# Side-chain swaps in a minibinder against a Reinekea transcriptional regulator

The binder covered a largely hydrophobic stretch of helices and loops on a transcriptional regulator from Reinekea, bordered by a lysine on one side and an arginine on the other.

Target sequence: MTNIIERIQETYAALNKDTVESDLLANLYADNVVFIDPLHRIETLPNLQVYFKNMYQNVSHINFNFTHTLGDDQSAFLAWDMTFVHPKLNGGNAIVVPGTSRVQFANGKITHHQDYFDSTAMLFGHIPLLKQIINLIKNRLN

Starting minibinder, 67 residues: SLALYYEAKGSAKELRLAKKAARAAGDKKALKNLRDETEFVHEFMEQEYPEEYAEDVANGVFDGDNQ

A model of the two together, with the target as the first chain:
Amino acid sequence: MTNIIERIQETYAALNKDTVESDLLANLYADNVVFIDPLHRIETLPNLQVYFKNMYQNVSHINFNFTHTLGDDQSAFLAWDMTFVHPKLNGGNAIVVPGTSRVQFANGKITHHQDYFDSTAMLFGHIPLLKQIINLIKNRLN
Amino acid sequence: SLALYYEAKGSAKELRLAKKAARAAGDKKALKNLRDETEFVHEFMEQEYPEEYAEDVANGVFDGDNQ
Repeated sequence: MTNIIERIQETYAALNKDTVESDLLANLYADNVVFIDPLHRIETLPNLQVYFKNMYQNVSHINFNFTHTLGDDQSAFLAWDMTFVHPKLNGGNAIVVPGTSRVQFANGKITHHQDYFDSTAMLFGHIPLLKQIINLIKNRLN
Repeated sequence: SLALYYEAKGSAKELRLAKKAARAAGDKKALKNLRDETEFVHEFMEQEYPEEYAEDVANGVFDGDNQ
């Protein structure tokens, strides 16, 4: 069996704004894939390709560091740290989101993929408390 | 669930107060970054929670957020 866990990691390392519309997703995901994250449920490969295209167009950088993996020929669990840059978030500085993926395979392709991560932390966790903002501004006036 | 929407509303409120402080201090860089974050939060609410967002806009909940 080709090591599909390695293929997942290689695919995500190769994904970026320029490659997201290549064959990378089609080579990894089944036509009838179900993909779930805390925000959305996506069914079918064409819809997943649109979803990834939109996501990668909105960020200037995204990278996954896979820290732990466990699996067999039917399923896997992958732990990762995602680092991304969105031009409107965090002053354009990197945001790190830890998460996990639960995946199922058939015929060498992913048929079910569910991501687990803290969406509040991802979207809003970098916004400083009002007190900290006021102190930063006061320091500049001195 | 609406938990994430309420987190976004809370973030918009914090950003509104922070923009007032930055504006009063004349800190143009802080103000630009806070405006960018406000735009993201509003786009998120409108895209993911369009009915809730439209109701809150109509009720004046976000008045002043375009400052």

The binder's first helix lay along target Phe124, Ile127, Ile133 and Ile137, while its second covered target Leu123 and the loop around Lys88. Nothing was measured in the laboratory: all structures and effects on binding were computed. Each mutant was built from, and compared with, the best design so far, called the template.

## L17F and A25L

With L17F and A25L, predicted affinity worsened. In the first helix, Leu25 reached target Leu136 and Arg140, but Phe17 gave up leucine's contact with target Leu130 and only grazed Ile133. That loss may have outweighed the gain.

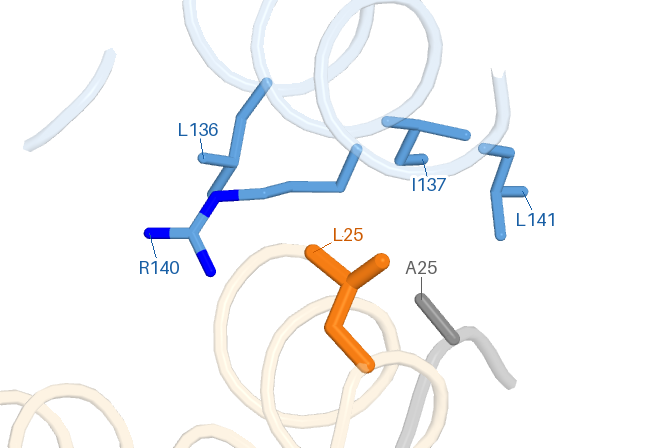
A25L near target Leu136 and Arg140, with the old side chain gray, the new one orange and target residues blue. Dashes in these pictures mark polar contacts in a single prediction; some don't hold up in repeat predictions, and the text doesn't count them.

## E14K and A30W

E14K and A30W improved modelled binding over the template. Glu14 had only skimmed the target, whereas Lys14 lay against target Ile127 and Ile133. In the second helix, Trp30 reached target Leu136 and Arg140, where alanine had made no lasting contact. Either swap could have helped by burying more nonpolar surface, and both were carried forward.

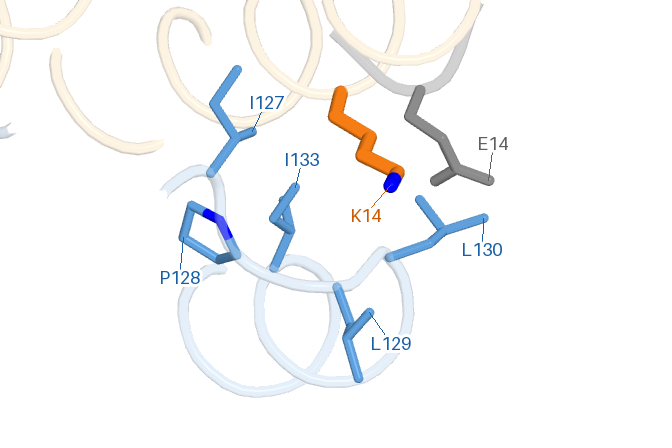
E14K beside target Ile127, Leu130 and Ile133.

## A8L and A21L

The affinity of the A8L and A21L mutant was estimated to be far lower than the template's. These first-helix alanines had rested against target Phe124 and Ile137, respectively. Leucine may have been too bulky at one site or both, but the mutant could not be placed reliably on the target.

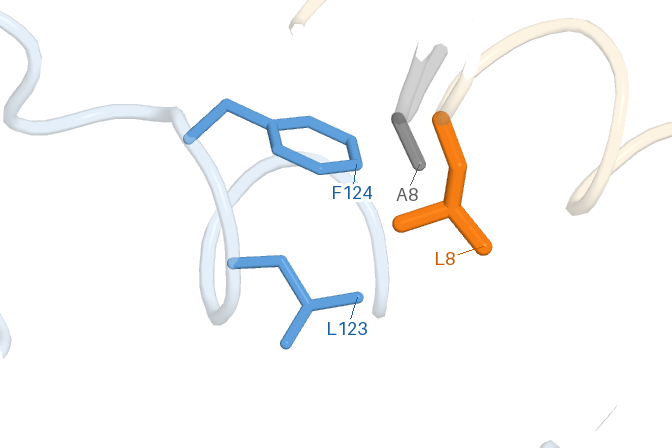
A8L beside target Leu123 and Phe124.

## E7H and E37Q

After E7H and E37Q, computed affinity fell. His7 kept glutamate's contacts with target Thr120 and Phe124. Binder Glu37 had hydrogen-bonded to target His126 and the backbones of Lys88 and Asn90, but Gln37 merely brushed them. The salt bridge from binder Asp27 to target Arg140 also disappeared. Losing these polar links plausibly contributed.

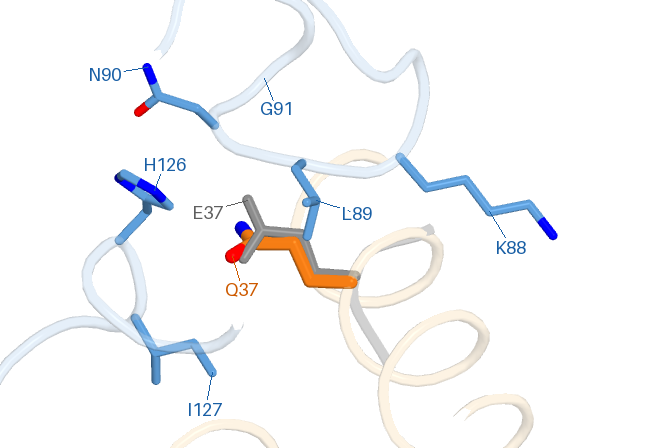
E37Q among target Lys88, Asn90 and His126.

## E39Y and F40L

E39Y and F40L made predicted binding deteriorate sharply. In the second helix, Glu39 had formed a salt bridge with target Lys88, and Phe40 had nestled among target His86, Leu89 and Leu123. No dependable complex emerged, so the costs of removing the charge and the ring remained unclear.

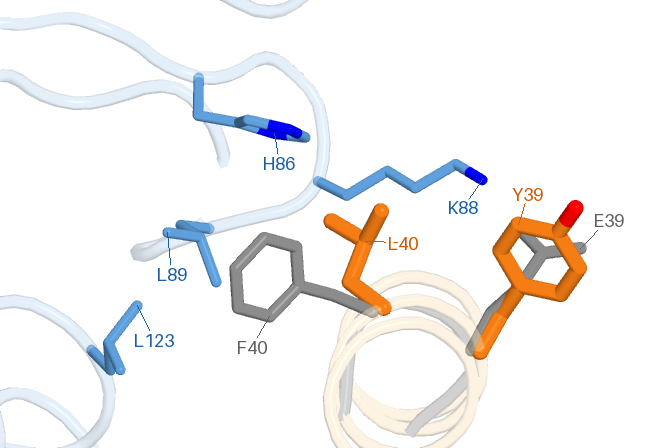
F40L and E39Y, overlaid on the earlier design's pose, near target His86, Lys88, Leu89 and Leu123.

## K14H and E43D

The K14H and E43D mutant was estimated to bind less tightly than the template. His14 traded target Ile127 for Leu129 and Leu130, while Asp43 lost the salt bridge to target Lys88. Aspartate has glutamate's charge but is one carbon shorter, so it probably fell short.

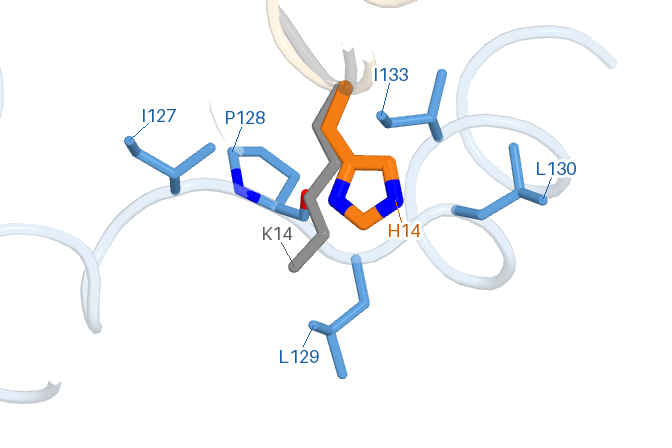
K14H near target Ile127, Leu129, Leu130 and Ile133.

## K14N and D27A

With K14N and D27A, expected affinity dropped steeply. The swaps removed the long chain lying against target Ile127 and Ile133, along with the loop charge paired with target Arg140. Either loss could have mattered, though the mutant's position on the target was uncertain.

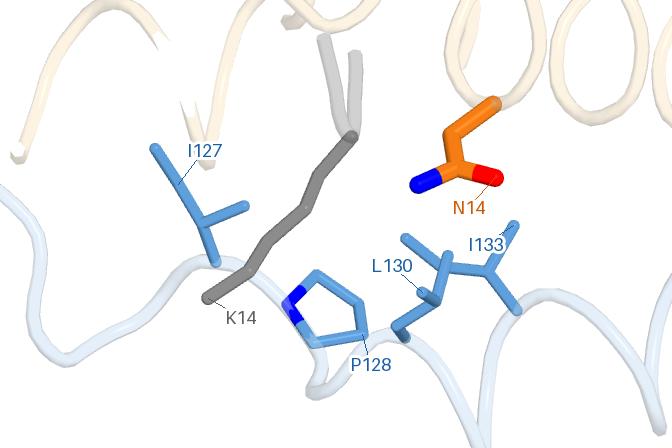
K14N, overlaid on the earlier design's pose, near target Ile127 and Ile133.

## K14R and D36L

K14R and D36L strengthened modelled binding. Arg14 lay against target Ile127 and Leu129 and hydrogen-bonded to the backbones of Ile127 and Pro128. Arginine's nonpolar stem and hydrogen-donating tip seemed well suited to this loop. Leu36, like the aspartate before it, leaned on target Lys88, perhaps favoring its hydrocarbon portion. The swaps entered the template together, their separate contributions unknown.

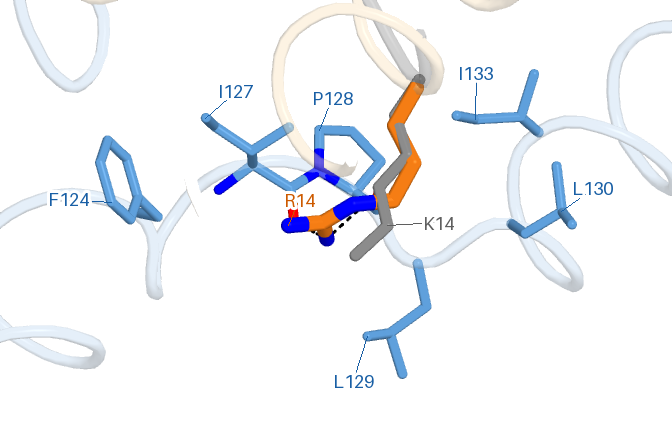
K14R beside target Ile127, Pro128 and Leu129.

## S11T and V41M

Estimated affinity for the S11T and V41M mutant was close to the template's. Both positions stayed against target Phe124, and Thr11 added target Ile127, but binder Leu4 and Arg14 lost some packing. Gains and losses may have cancelled, and the template stayed unchanged.

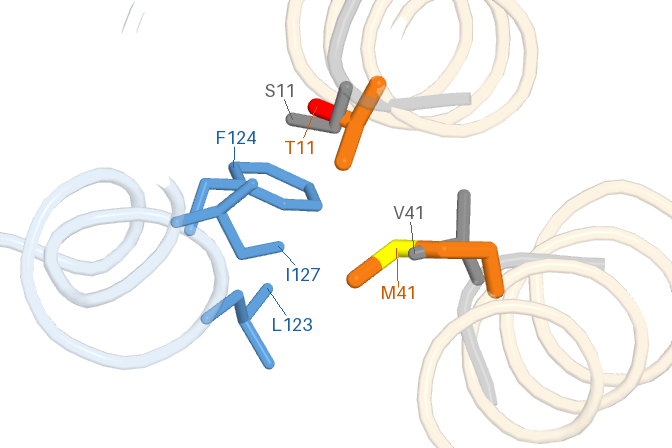
V41M and S11T near target Leu123, Phe124 and Ile127.

## A21E and V41M

With A21E and V41M, predicted affinity improved. Glu21 kept alanine's contact with target Ile137, added Leu136 and formed a salt bridge with Arg140. Met41 touched target Ile127 as well as Phe124. The earlier neutral result with V41M suggested a role for Glu21, but neither swap was tested alone. Both joined the template.

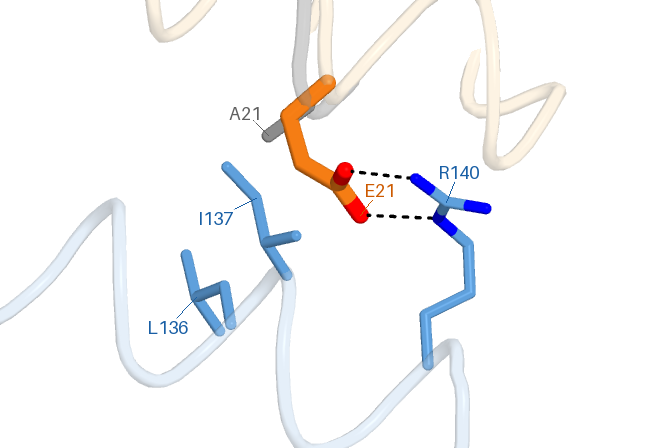
A21E beside target Leu136, Ile137 and Arg140.

## L4G and F40Y

L4G and F40Y greatly weakened computed binding, leaving no trustworthy bound arrangement. Binder Leu4 had made only glancing contacts in this template, but glycine can destabilize a helix. Tyr40 added a hydroxyl that may have fitted poorly among target His86, Leu89 and Leu123.

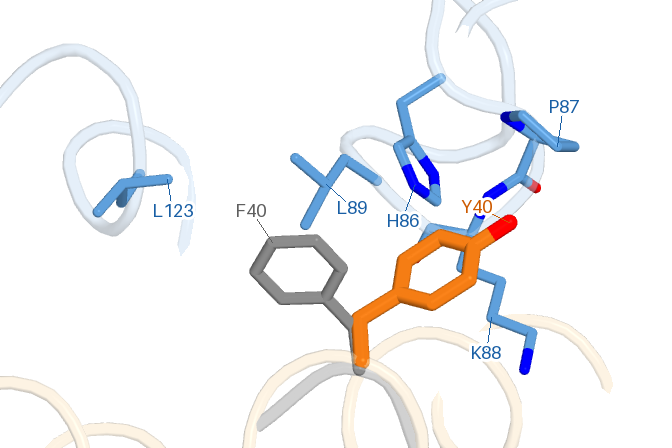
F40Y, overlaid on the earlier design's pose, near target His86, Leu89 and Leu123.

## E7D and E39D

The E7D and E39D mutant's affinity was estimated to be far below the template's. Glu7 had rested on target Thr120 and Phe124, and Glu39 had paired with target Lys88. Charge was preserved, so aspartate's shorter reach or lower helix propensity offered possible explanations, with no reliable complex to check them against.

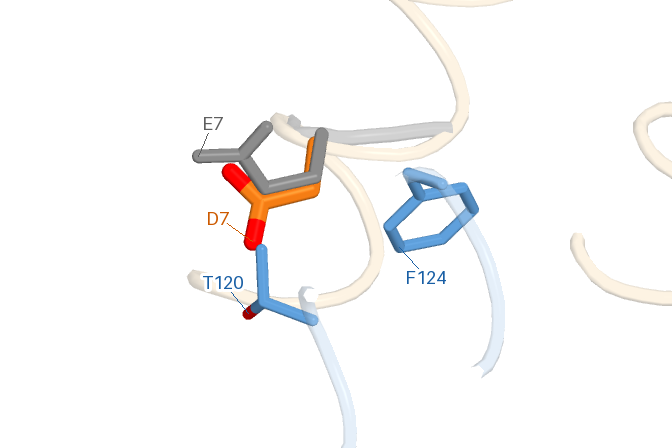
E7D, overlaid on the earlier design's pose, near target Thr120 and Phe124.

## S11T and F40N

After S11T and F40N, predicted affinity plunged, and the binder's placement became doubtful. Ser11 had touched target Ile127, and threonine there had been tolerated in an earlier pairing. Suspicion therefore fell on replacing the Phe40 ring with a small polar group beside target Leu89 and Leu123.

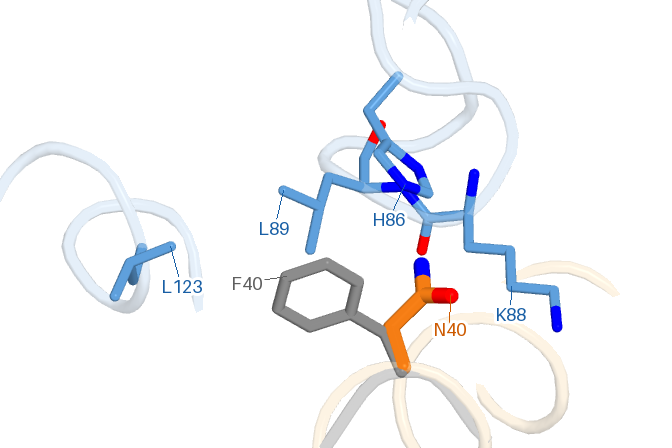
F40N, overlaid on the earlier design's pose, near target His86, Leu89 and Leu123.

## A18N and A25I

A18N and A25I made modelled binding much worse. Ala18 had sat against target Ile133, whereas Asn18 only skimmed target Ile127 and Pro128. Ile25 found no stable partner, and binder Arg14 lost its backbone hydrogen bond to the target. A larger polar group at position 18 may have unseated the first helix.

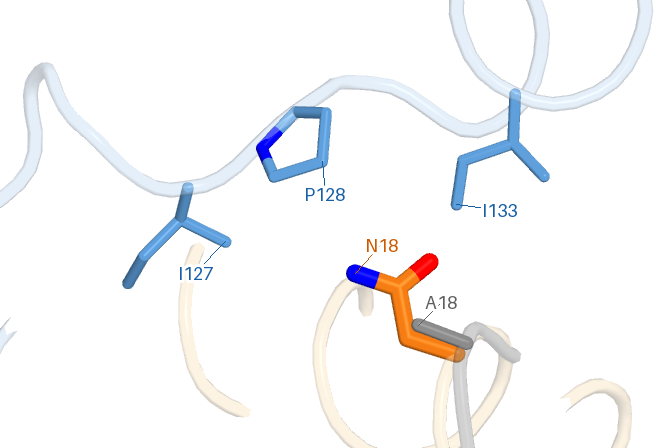
A18N near target Ile127, Pro128 and Ile133.

## L15Y and L36N

The L15Y and L36N mutant was estimated to bind far more weakly than the template. Tyr15 still met target Ile127 and Asn36 still met target Lys88, so their contacts did not explain the result. Elsewhere, binder Ser11 and Arg14 lost target Ile127, hinting at a shifted helix.

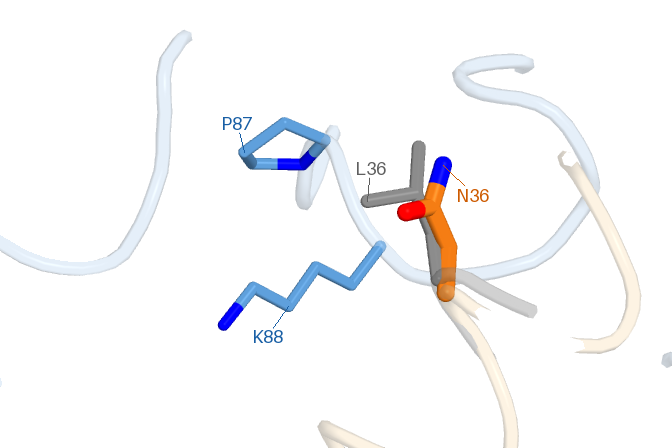
L36N beside target Pro87 and Lys88.

## E21D and M41W

With E21D and M41W, computed affinity worsened greatly. Asp21 held none of glutamate's contacts, including the salt bridge to target Arg140. Trp41 kept target Phe124 but exchanged Ile127 for Leu123. Too little reach at one position, too much bulk at the other, or both could have been responsible.

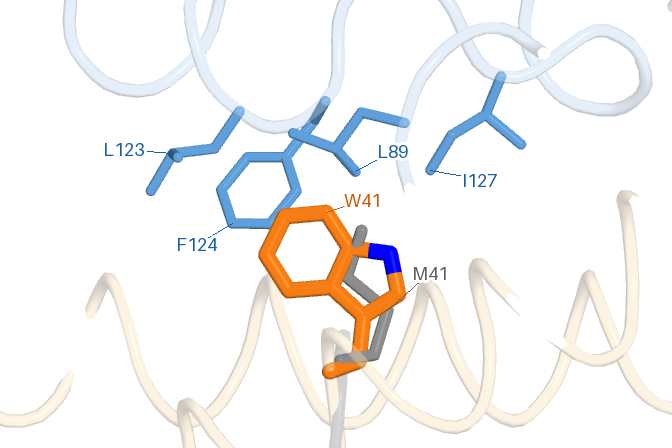
M41W near target Leu123, Phe124 and Ile127.

## R14L and L36D

R14L and L36D caused a large decline in predicted binding. Leu14 touched target Ile127, Lys131 and Ile134 but could not supply arginine's hydrogen bond to the Pro128 backbone. Asp36 remained against target Lys88. Binder Leu17 and Ala18 both left target Ile133, suggesting that the first helix had slipped.

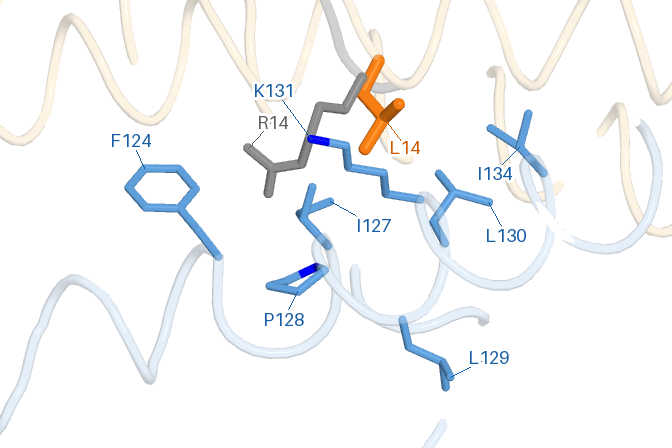
R14L near target Ile127, Pro128, Lys131 and Ile134.

## E14R, A21E, A30W, D36L and V41M together

The best design carried these swaps relative to the start, with position 14 passing through lysine. It was predicted to bind far better than the starting minibinder, and its interface was modelled with confidence.

Final sequence: SLALYYEAKGSAKRLRLAKKEARAAGDKKWLKNLRLETEFMHEFMEQEYPEEYAEDVANGVFDGDNQ

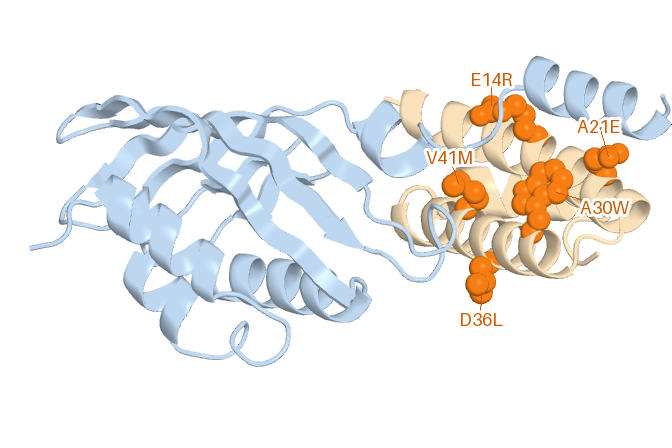
The final complex, with the target pale blue, the binder pale orange and side chains that differ from the start as orange spheres.

## What this target wanted from a binder

Because swaps came in pairs, preferences at single positions remained inferences. Along the binder's first helix, the predictions favored small alanines at 8 and 18 against target Phe124 and Ile133, and leucines at 15 and 17 on the hydrophobic surface. They also favored long side chains that combined packing with a polar bond: arginine at 14 for the target's Pro128 backbone, and glutamate at 21 for target Arg140.

Along the second helix, they favored phenylalanine at 40 among target His86, Leu89 and Leu123, flexible methionine at 41, and tryptophan at 30 against target Leu136. Around target Lys88, the preferred design offered leucine at 36, a hydrogen-bonding glutamate at 37, and salt-bridging glutamates at 39 and 43.

The predictions argued against shortening interface glutamates to aspartate, replacing binder Phe40, enlarging the alanines at 8 and 18, and putting aromatic rings at 15, 17 or 41.